A surface that mixes exposed hydrocarbon with charges of both signs poses an awkward problem: a binder has to cover the nonpolar groups without stranding a charge away from water or pressing like charges together. The site considered here, on an MSMEG_4193 family phosphomutase from Actinomycetota, was such a surface, mostly helical with a short adjoining loop.

Target sequence, possibly one domain of the protein: MTTVILIRHAHSIANEKGLLAGRSQGITLSKSGTRQAVELKKRLGNLKFGQIRISPLERCFATIEPWLIATAVSEDAVIVDQGFTEVDYGDWTGKKLMVLSLKKEWRIVQKTPSQMIFPNGEGLLEVQARAKKSLLESIKKAGNGLVLVVSHGDVIKSLIATALDLDLDKFQKIVIDPASISVLDYSKGNFRLLHLNDSTSNFEHLAKSKRSSKTQVGGGAGRK

Starting minibinder, 64 residues: DKEFFKEFAKQFIESAERYAEFVEAEAEENGPEAGKKFLKRIIIRLFNYMGRIYQRYLEEKAKQ

All structures and outcomes were computed, and none was confirmed by experiment. The starting design could not be placed on the target with confidence. It served as the first running best, and each trial was built on and compared with the running best at that point.

## Trial 1: F22→Y

With F22→Y in helix 1 of the binder, the target was predicted to find it a tighter partner. The complex now had a defined arrangement, in which Y22 lay against target T34, V38, E65 and P66 and hydrogen-bonded to E65 and the backbone of A62. Tyrosine differs from phenylalanine only by a hydroxyl, which probably anchored the ring among these partly polar neighbours. The edit was carried forward.

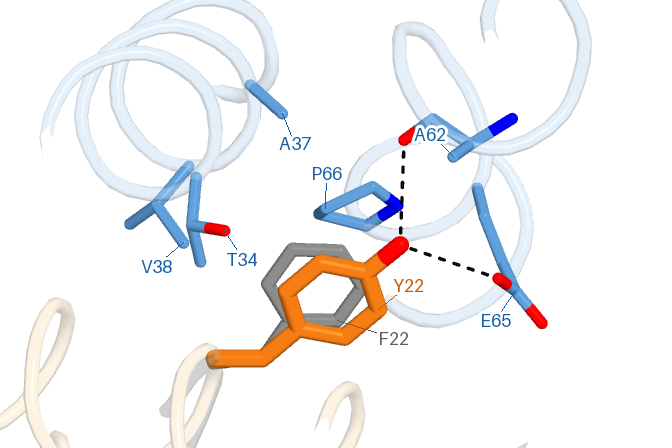
F22→Y, with the old side chain gray, the new one orange, and target T34, A37, V38, A62, E65 and P66 blue. Dashes in these pictures mark polar contacts in a single prediction; the text follows the consensus of the predictions, so the two can differ.

## Trial 2: E26→Q

Introducing E26→Q into helix 1 decreased the binder's predicted affinity. E26 had rested on target V38 and formed a salt bridge with target K41, whereas the variant had no reliable placement. Glutamine keeps the shape of glutamate but drops its charge, so the ion pair appeared to matter. E26 stayed.

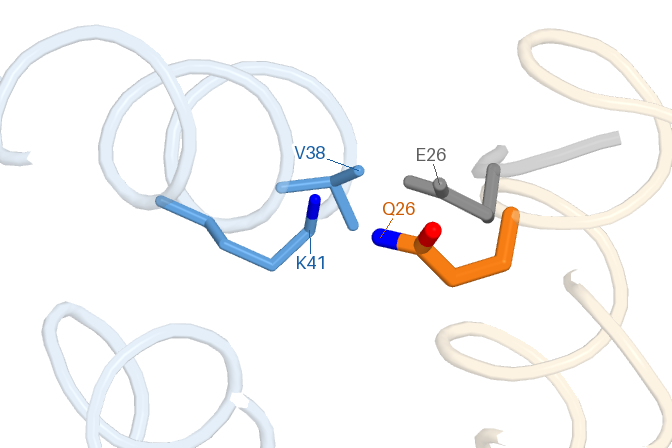
E26→Q beside target V38 and K41.

## Trial 3: Y22→D/R41→K

Modelled engagement of the target by the Y22→D/R41→K variant waned sharply, and its position became uncertain. Aspartate removed the ring at binder position 22 and put a negative charge near target E65. In helix 2, binder R41 had touched target A70 and hydrogen-bonded to its backbone, which lysine could in principle also do. Y22→D was thus the likelier cause, although the pair did not isolate it. Neither edit was kept.

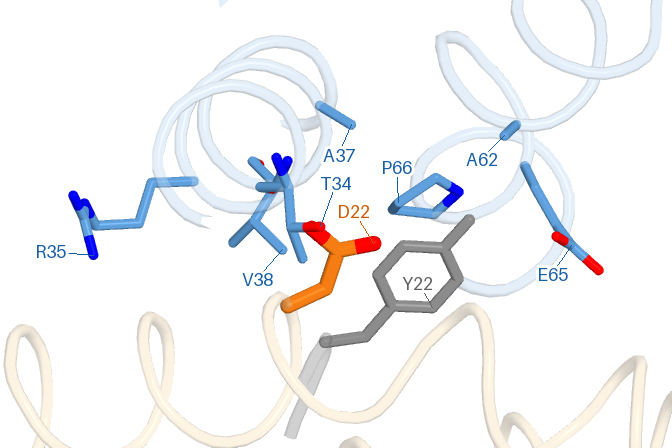
Y22→D, laid onto the earlier design's pose, among target T34, V38, A62, E65 and P66.

## Trial 4: A25→K/N30→W

Predicted affinity for the A25→K/N30→W variant went far down. In helix 1, A25 had sat against target R35 and V38, and N30 had hydrogen-bonded to target K42. The variant gave no dependable complex. Lysine may have crowded a close fit beside a positive arginine, or bulky tryptophan may have been a poor substitute for a small amide. Both edits were dropped.

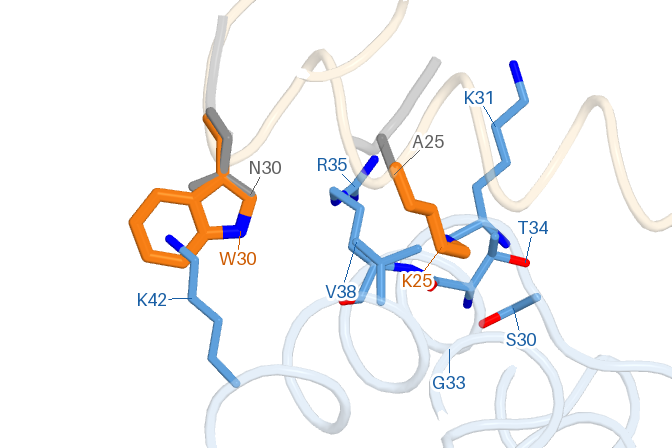
A25→K/N30→W, laid onto the earlier design's pose, near target K31, T34, R35, V38 and K42.

## Trial 5: E21→K

Once E21→K was engineered into helix 1, the binder was expected to be a tighter partner. E21 had hydrogen-bonded to target T34, which the lysine only grazed, so direct contacts did not explain the gain. A change in longer-range electrostatics or within the binder's own helix was possible. K21 joined Y22 in the running best.

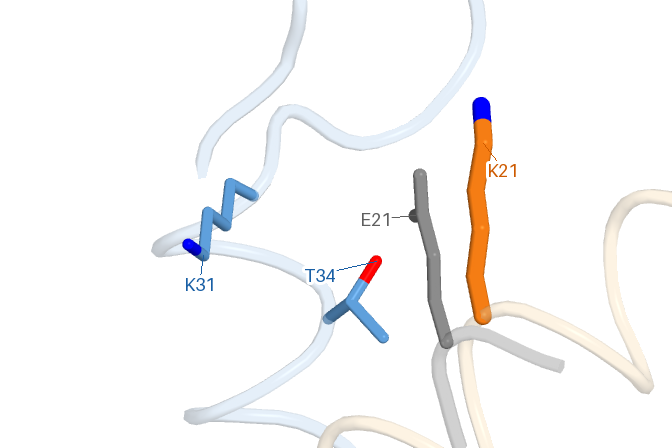
E21→K near target K31 and T34.

## Trial 6: E26→H/E29→Y

Introducing E26→H/E29→Y greatly decreased computed affinity and left the binder without a settled position. These helix 1 glutamates had both formed salt bridges, E26 with target K41 and E29 with target R35, though E29 also lay near the like charge of target E39. Largely neutral rings would give up those ion pairs and might fit poorly, but the share of each edit was unknown. The running best stood.

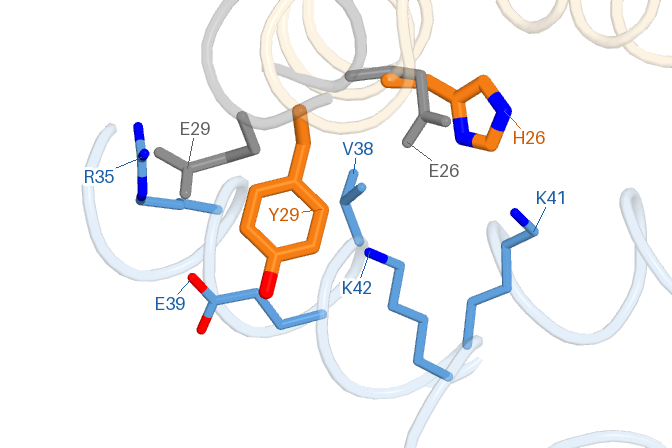
E26→H/E29→Y with target R35, V38, E39, K41 and K42.

## Trial 7: E29→D

Engagement by the E29→D variant was predicted to wane. Aspartate retained both the salt bridge to target R35 and the unfavourable proximity to target E39, but no longer packed against R35. Binder A25 also lost contact with target T34 and V38. Shortening the side chain apparently sacrificed packing without relieving repulsion, and the edit was set aside.

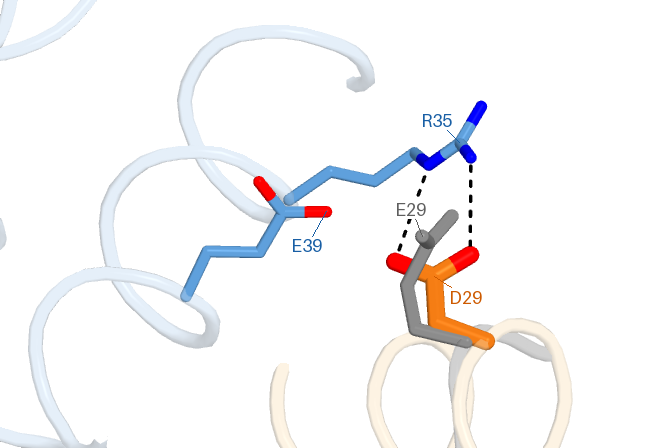
E29→D with target R35 and E39.

## Trial 8: R18→N/F38→M

Predicted affinity for the R18→N/F38→M variant fell steeply, and no trustworthy arrangement emerged. R18 in helix 1 had paired with target E65, while F38 in helix 2 had nestled against target K41, P66, I69 and A70. Asparagine lacks arginine's reach and charge, and methionine lacks the broad, rigid face of a ring. Either loss could have been responsible, and neither edit was retained.

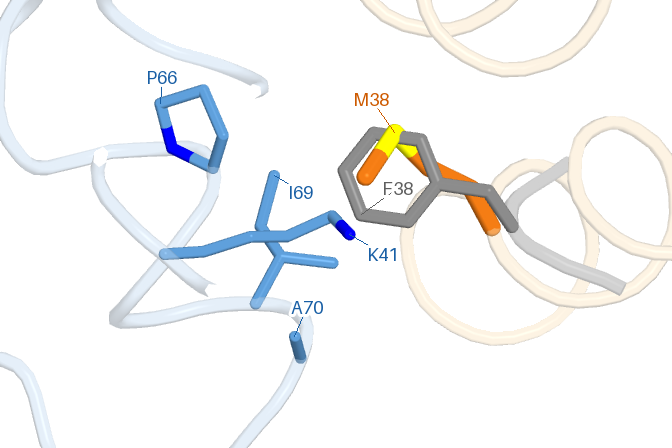
F38→M among target K41, P66, I69 and A70.

## Trial 9: E26→Q/R41→L

With E26→Q/R41→L, the target was predicted to find the binder a far looser partner. The variant could not be placed reliably. It lacked the charge that had paired with target K41, and leucine could not supply the side-chain hydrogen bond that binder R41 had made to the backbone of target A70 while lying against I69 and A70. The drop was larger than for E26→Q alone, suggesting a cost from leucine too, although the running best had changed in between. Both edits were discarded.

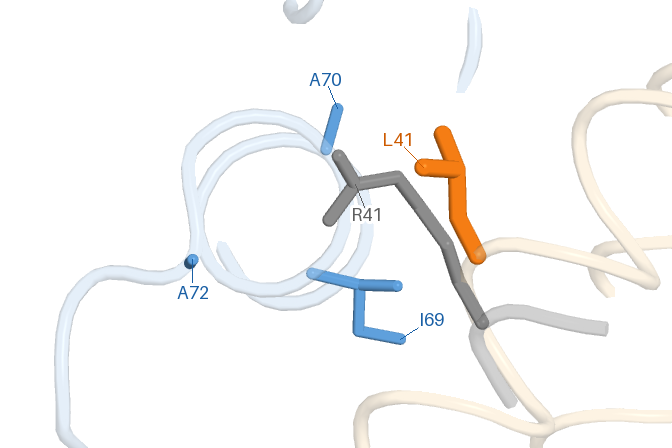
R41→L near target I69, A70 and A72.

## Trial 10: E14→D/E26→Q

Introducing E14→D/E26→Q into helix 1 strongly decreased modelled affinity, again leaving the complex ill-defined. Removing the salt bridge to target K41 was a plausible contributor. Binder E14 had made no consistent contact with the target, so any added cost may have been indirect, perhaps through aspartate's lower preference for helices. The pair was not carried forward.

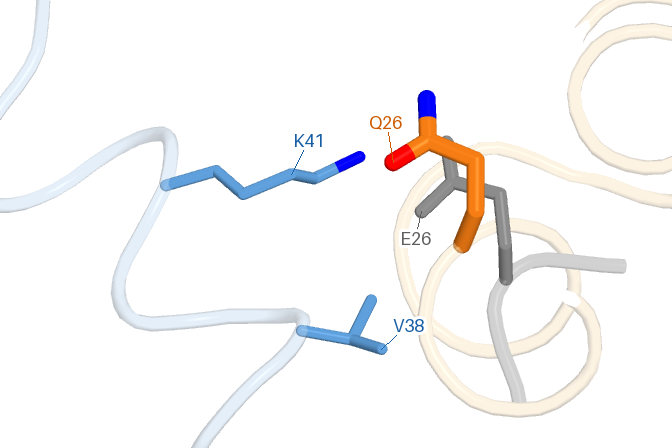
E26→Q, laid onto the earlier design's pose, beside target V38 and K41.

## Trial 11: Y19→L

Predicted engagement by the Y19→L variant persisted about unchanged. In helix 1, Y19 had leaned on target E65 and I69 and hydrogen-bonded to E65, whereas leucine only brushed them. These contacts seemed dispensable, perhaps because binder R18 and Y22 already offered partners to target E65. With no clear gain, Y19 remained.

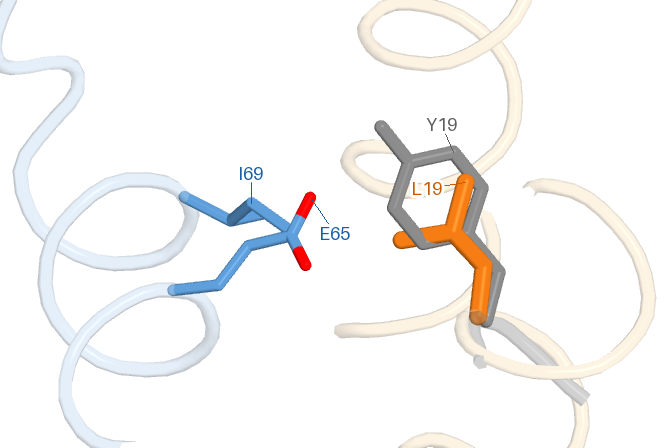
Y19→L beside target E65 and I69.

## Trial 12: E29→L/R45→Y

Predicted affinity for the E29→L/R45→Y variant went up. Binder L29 gave up the salt bridge to target R35, but escaped the repulsion from E39 and packed against R35, V38 and E39. Long charged side chains have hydrocarbon stems on which a leucine can rest.

In helix 2, Y45 kept the arginine's contact with target I69 and lost its salt bridge to target E75, which binder Y49 now touched. Better packing may have outweighed the lost ion pairs, though neither edit could be credited alone. Both entered the running best.

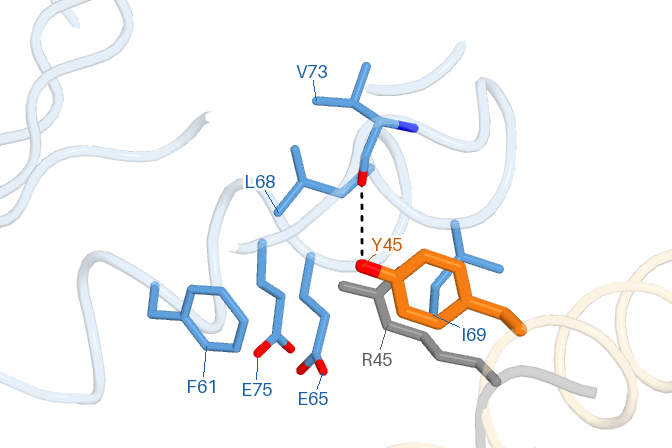
R45→Y with target F61, E65, L68, I69, V73 and E75.

## Trial 13: R41→K/I42→A

With R41→K/I42→A in helix 2, the binder was predicted to be a much tighter partner. Binder K41 preserved the contact with target A70 and the hydrogen bond to its backbone. A42 scarcely reached target I69, against which I42 had packed. Meanwhile, binder Y45 gained contacts with target A72 and V73 and a hydrogen bond to the backbone of E75.

Less bulk at position 42 may have let the helix settle toward the target's loop, but the edits were not tested separately. Both were kept. The tolerance of lysine here also strengthened the suspicion that Y22→D had caused the loss in trial 3.

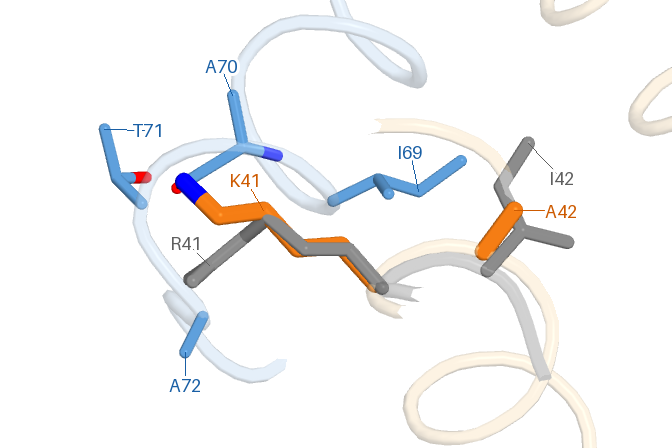
R41→K/I42→A beside target I69, A70, T71 and A72.

## Trial 14: Y49→M

Introducing Y49→M into helix 2 left computed affinity essentially unchanged. Methionine lay against target E75 as tyrosine had, suggesting that this contact needed neither a ring nor a hydroxyl. The running best kept Y49.

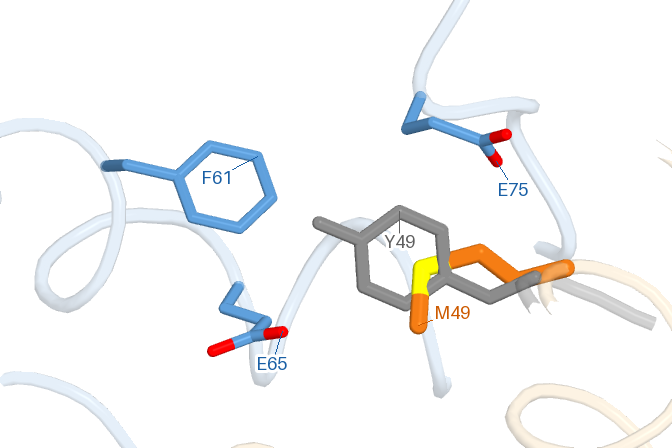
Y49→M near target F61, E65 and E75.

## Trial 15: E28→D

Modelled engagement by the E28→D variant held roughly steady. At this helix 1 position, the shorter acid still formed the salt bridge to target R35, so length seemed less important than it had been at binder position 29. E28 was retained.

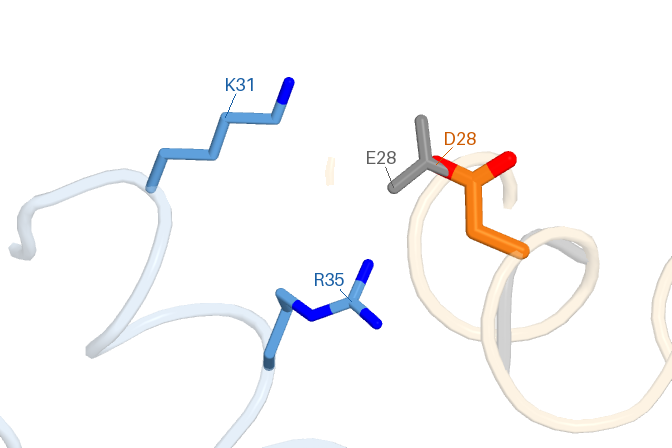
E28→D near target K31 and R35.

## Trial 16: E28→I

Predicted affinity for the E28→I variant stayed about the same. Isoleucine lost the salt bridge to target R35 and made no lasting contact in its place. That ion pair probably contributed little, as is common where water competes for surface charges. The edit was not adopted.

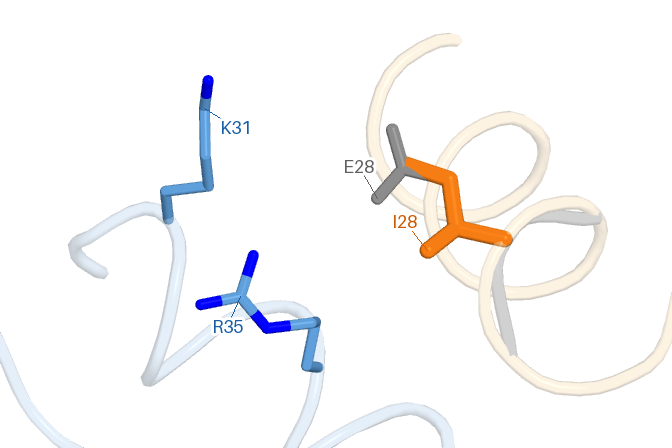
E28→I near target K31 and R35.

## Trial 17: K41→M

With K41→M in the binder, the target was expected to find it much the same partner. Methionine lost the hydrogen bond to the backbone of target A70 and only skimmed I69 and A70. The bond thus appeared dispensable in this design, a reason for caution in blaming its loss for trial 9. Binder K41 stayed.

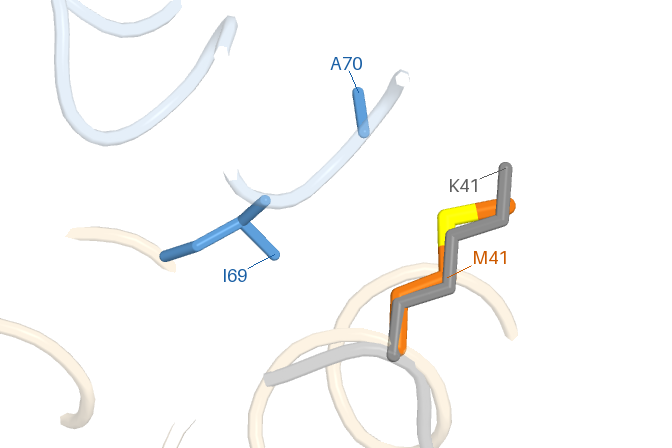
Binder K41→M beside target I69 and A70.

## What the predictions favoured

The overall best was the design from trial 13, carrying E21→K/F22→Y/E29→L/R41→K/I42→A/R45→Y. Its predicted binding was far better than that of the start, and its interface was modelled with confidence.

Final sequence: DKEFFKEFAKQFIESAERYAKYVEAEAELNGPEAGKKFLKKAIIYLFNYMGRIYQRYLEEKAKQ

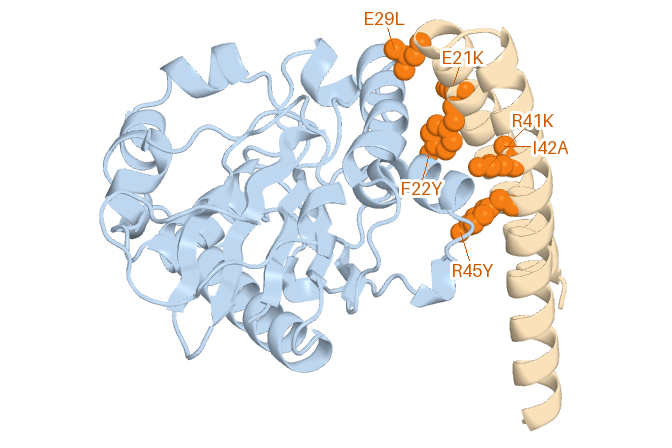
The final complex, with the target pale blue, the binder pale orange and the side chains that differ from the start as orange spheres.

On binder helix 1, the predictions favoured tyrosine at 22, combining packing around target P66 with hydrogen bonds to E65 and the A62 backbone, and glutamate at 26, facing target K41. Single edits supported both, as well as an unexplained preference for lysine over glutamate at 21. Paired edits gave less direct support for a positive R18 at target E65, a small A25 and a nonpolar L29 over target R35 and V38, and a polar N30 at target K42.

On helix 2, the favoured arrangement placed aromatic F38 against target P66, I69 and A70, a small residue at 42, and Y45 against target L68, I69, A72 and V73, with hydrogen bonds to the nearby backbone. Binder R52 and R56 met the acidic patch of target E75 and D76, although neither was varied. Binder positions 19, 28, 41 and 49 tolerated the single edits tried there.

The predictions argued against neutralising binder E26 or shortening the acid at 29. With the uncertainty of paired edits, they also disfavoured an acid at 22, bulky residues at 25 and 30, and giving up R18 and F38 together. Overall, they favoured close nonpolar packing, tyrosines that reached the target's backbone, and charge pairing at selected positions, since not every salt bridge appeared to help.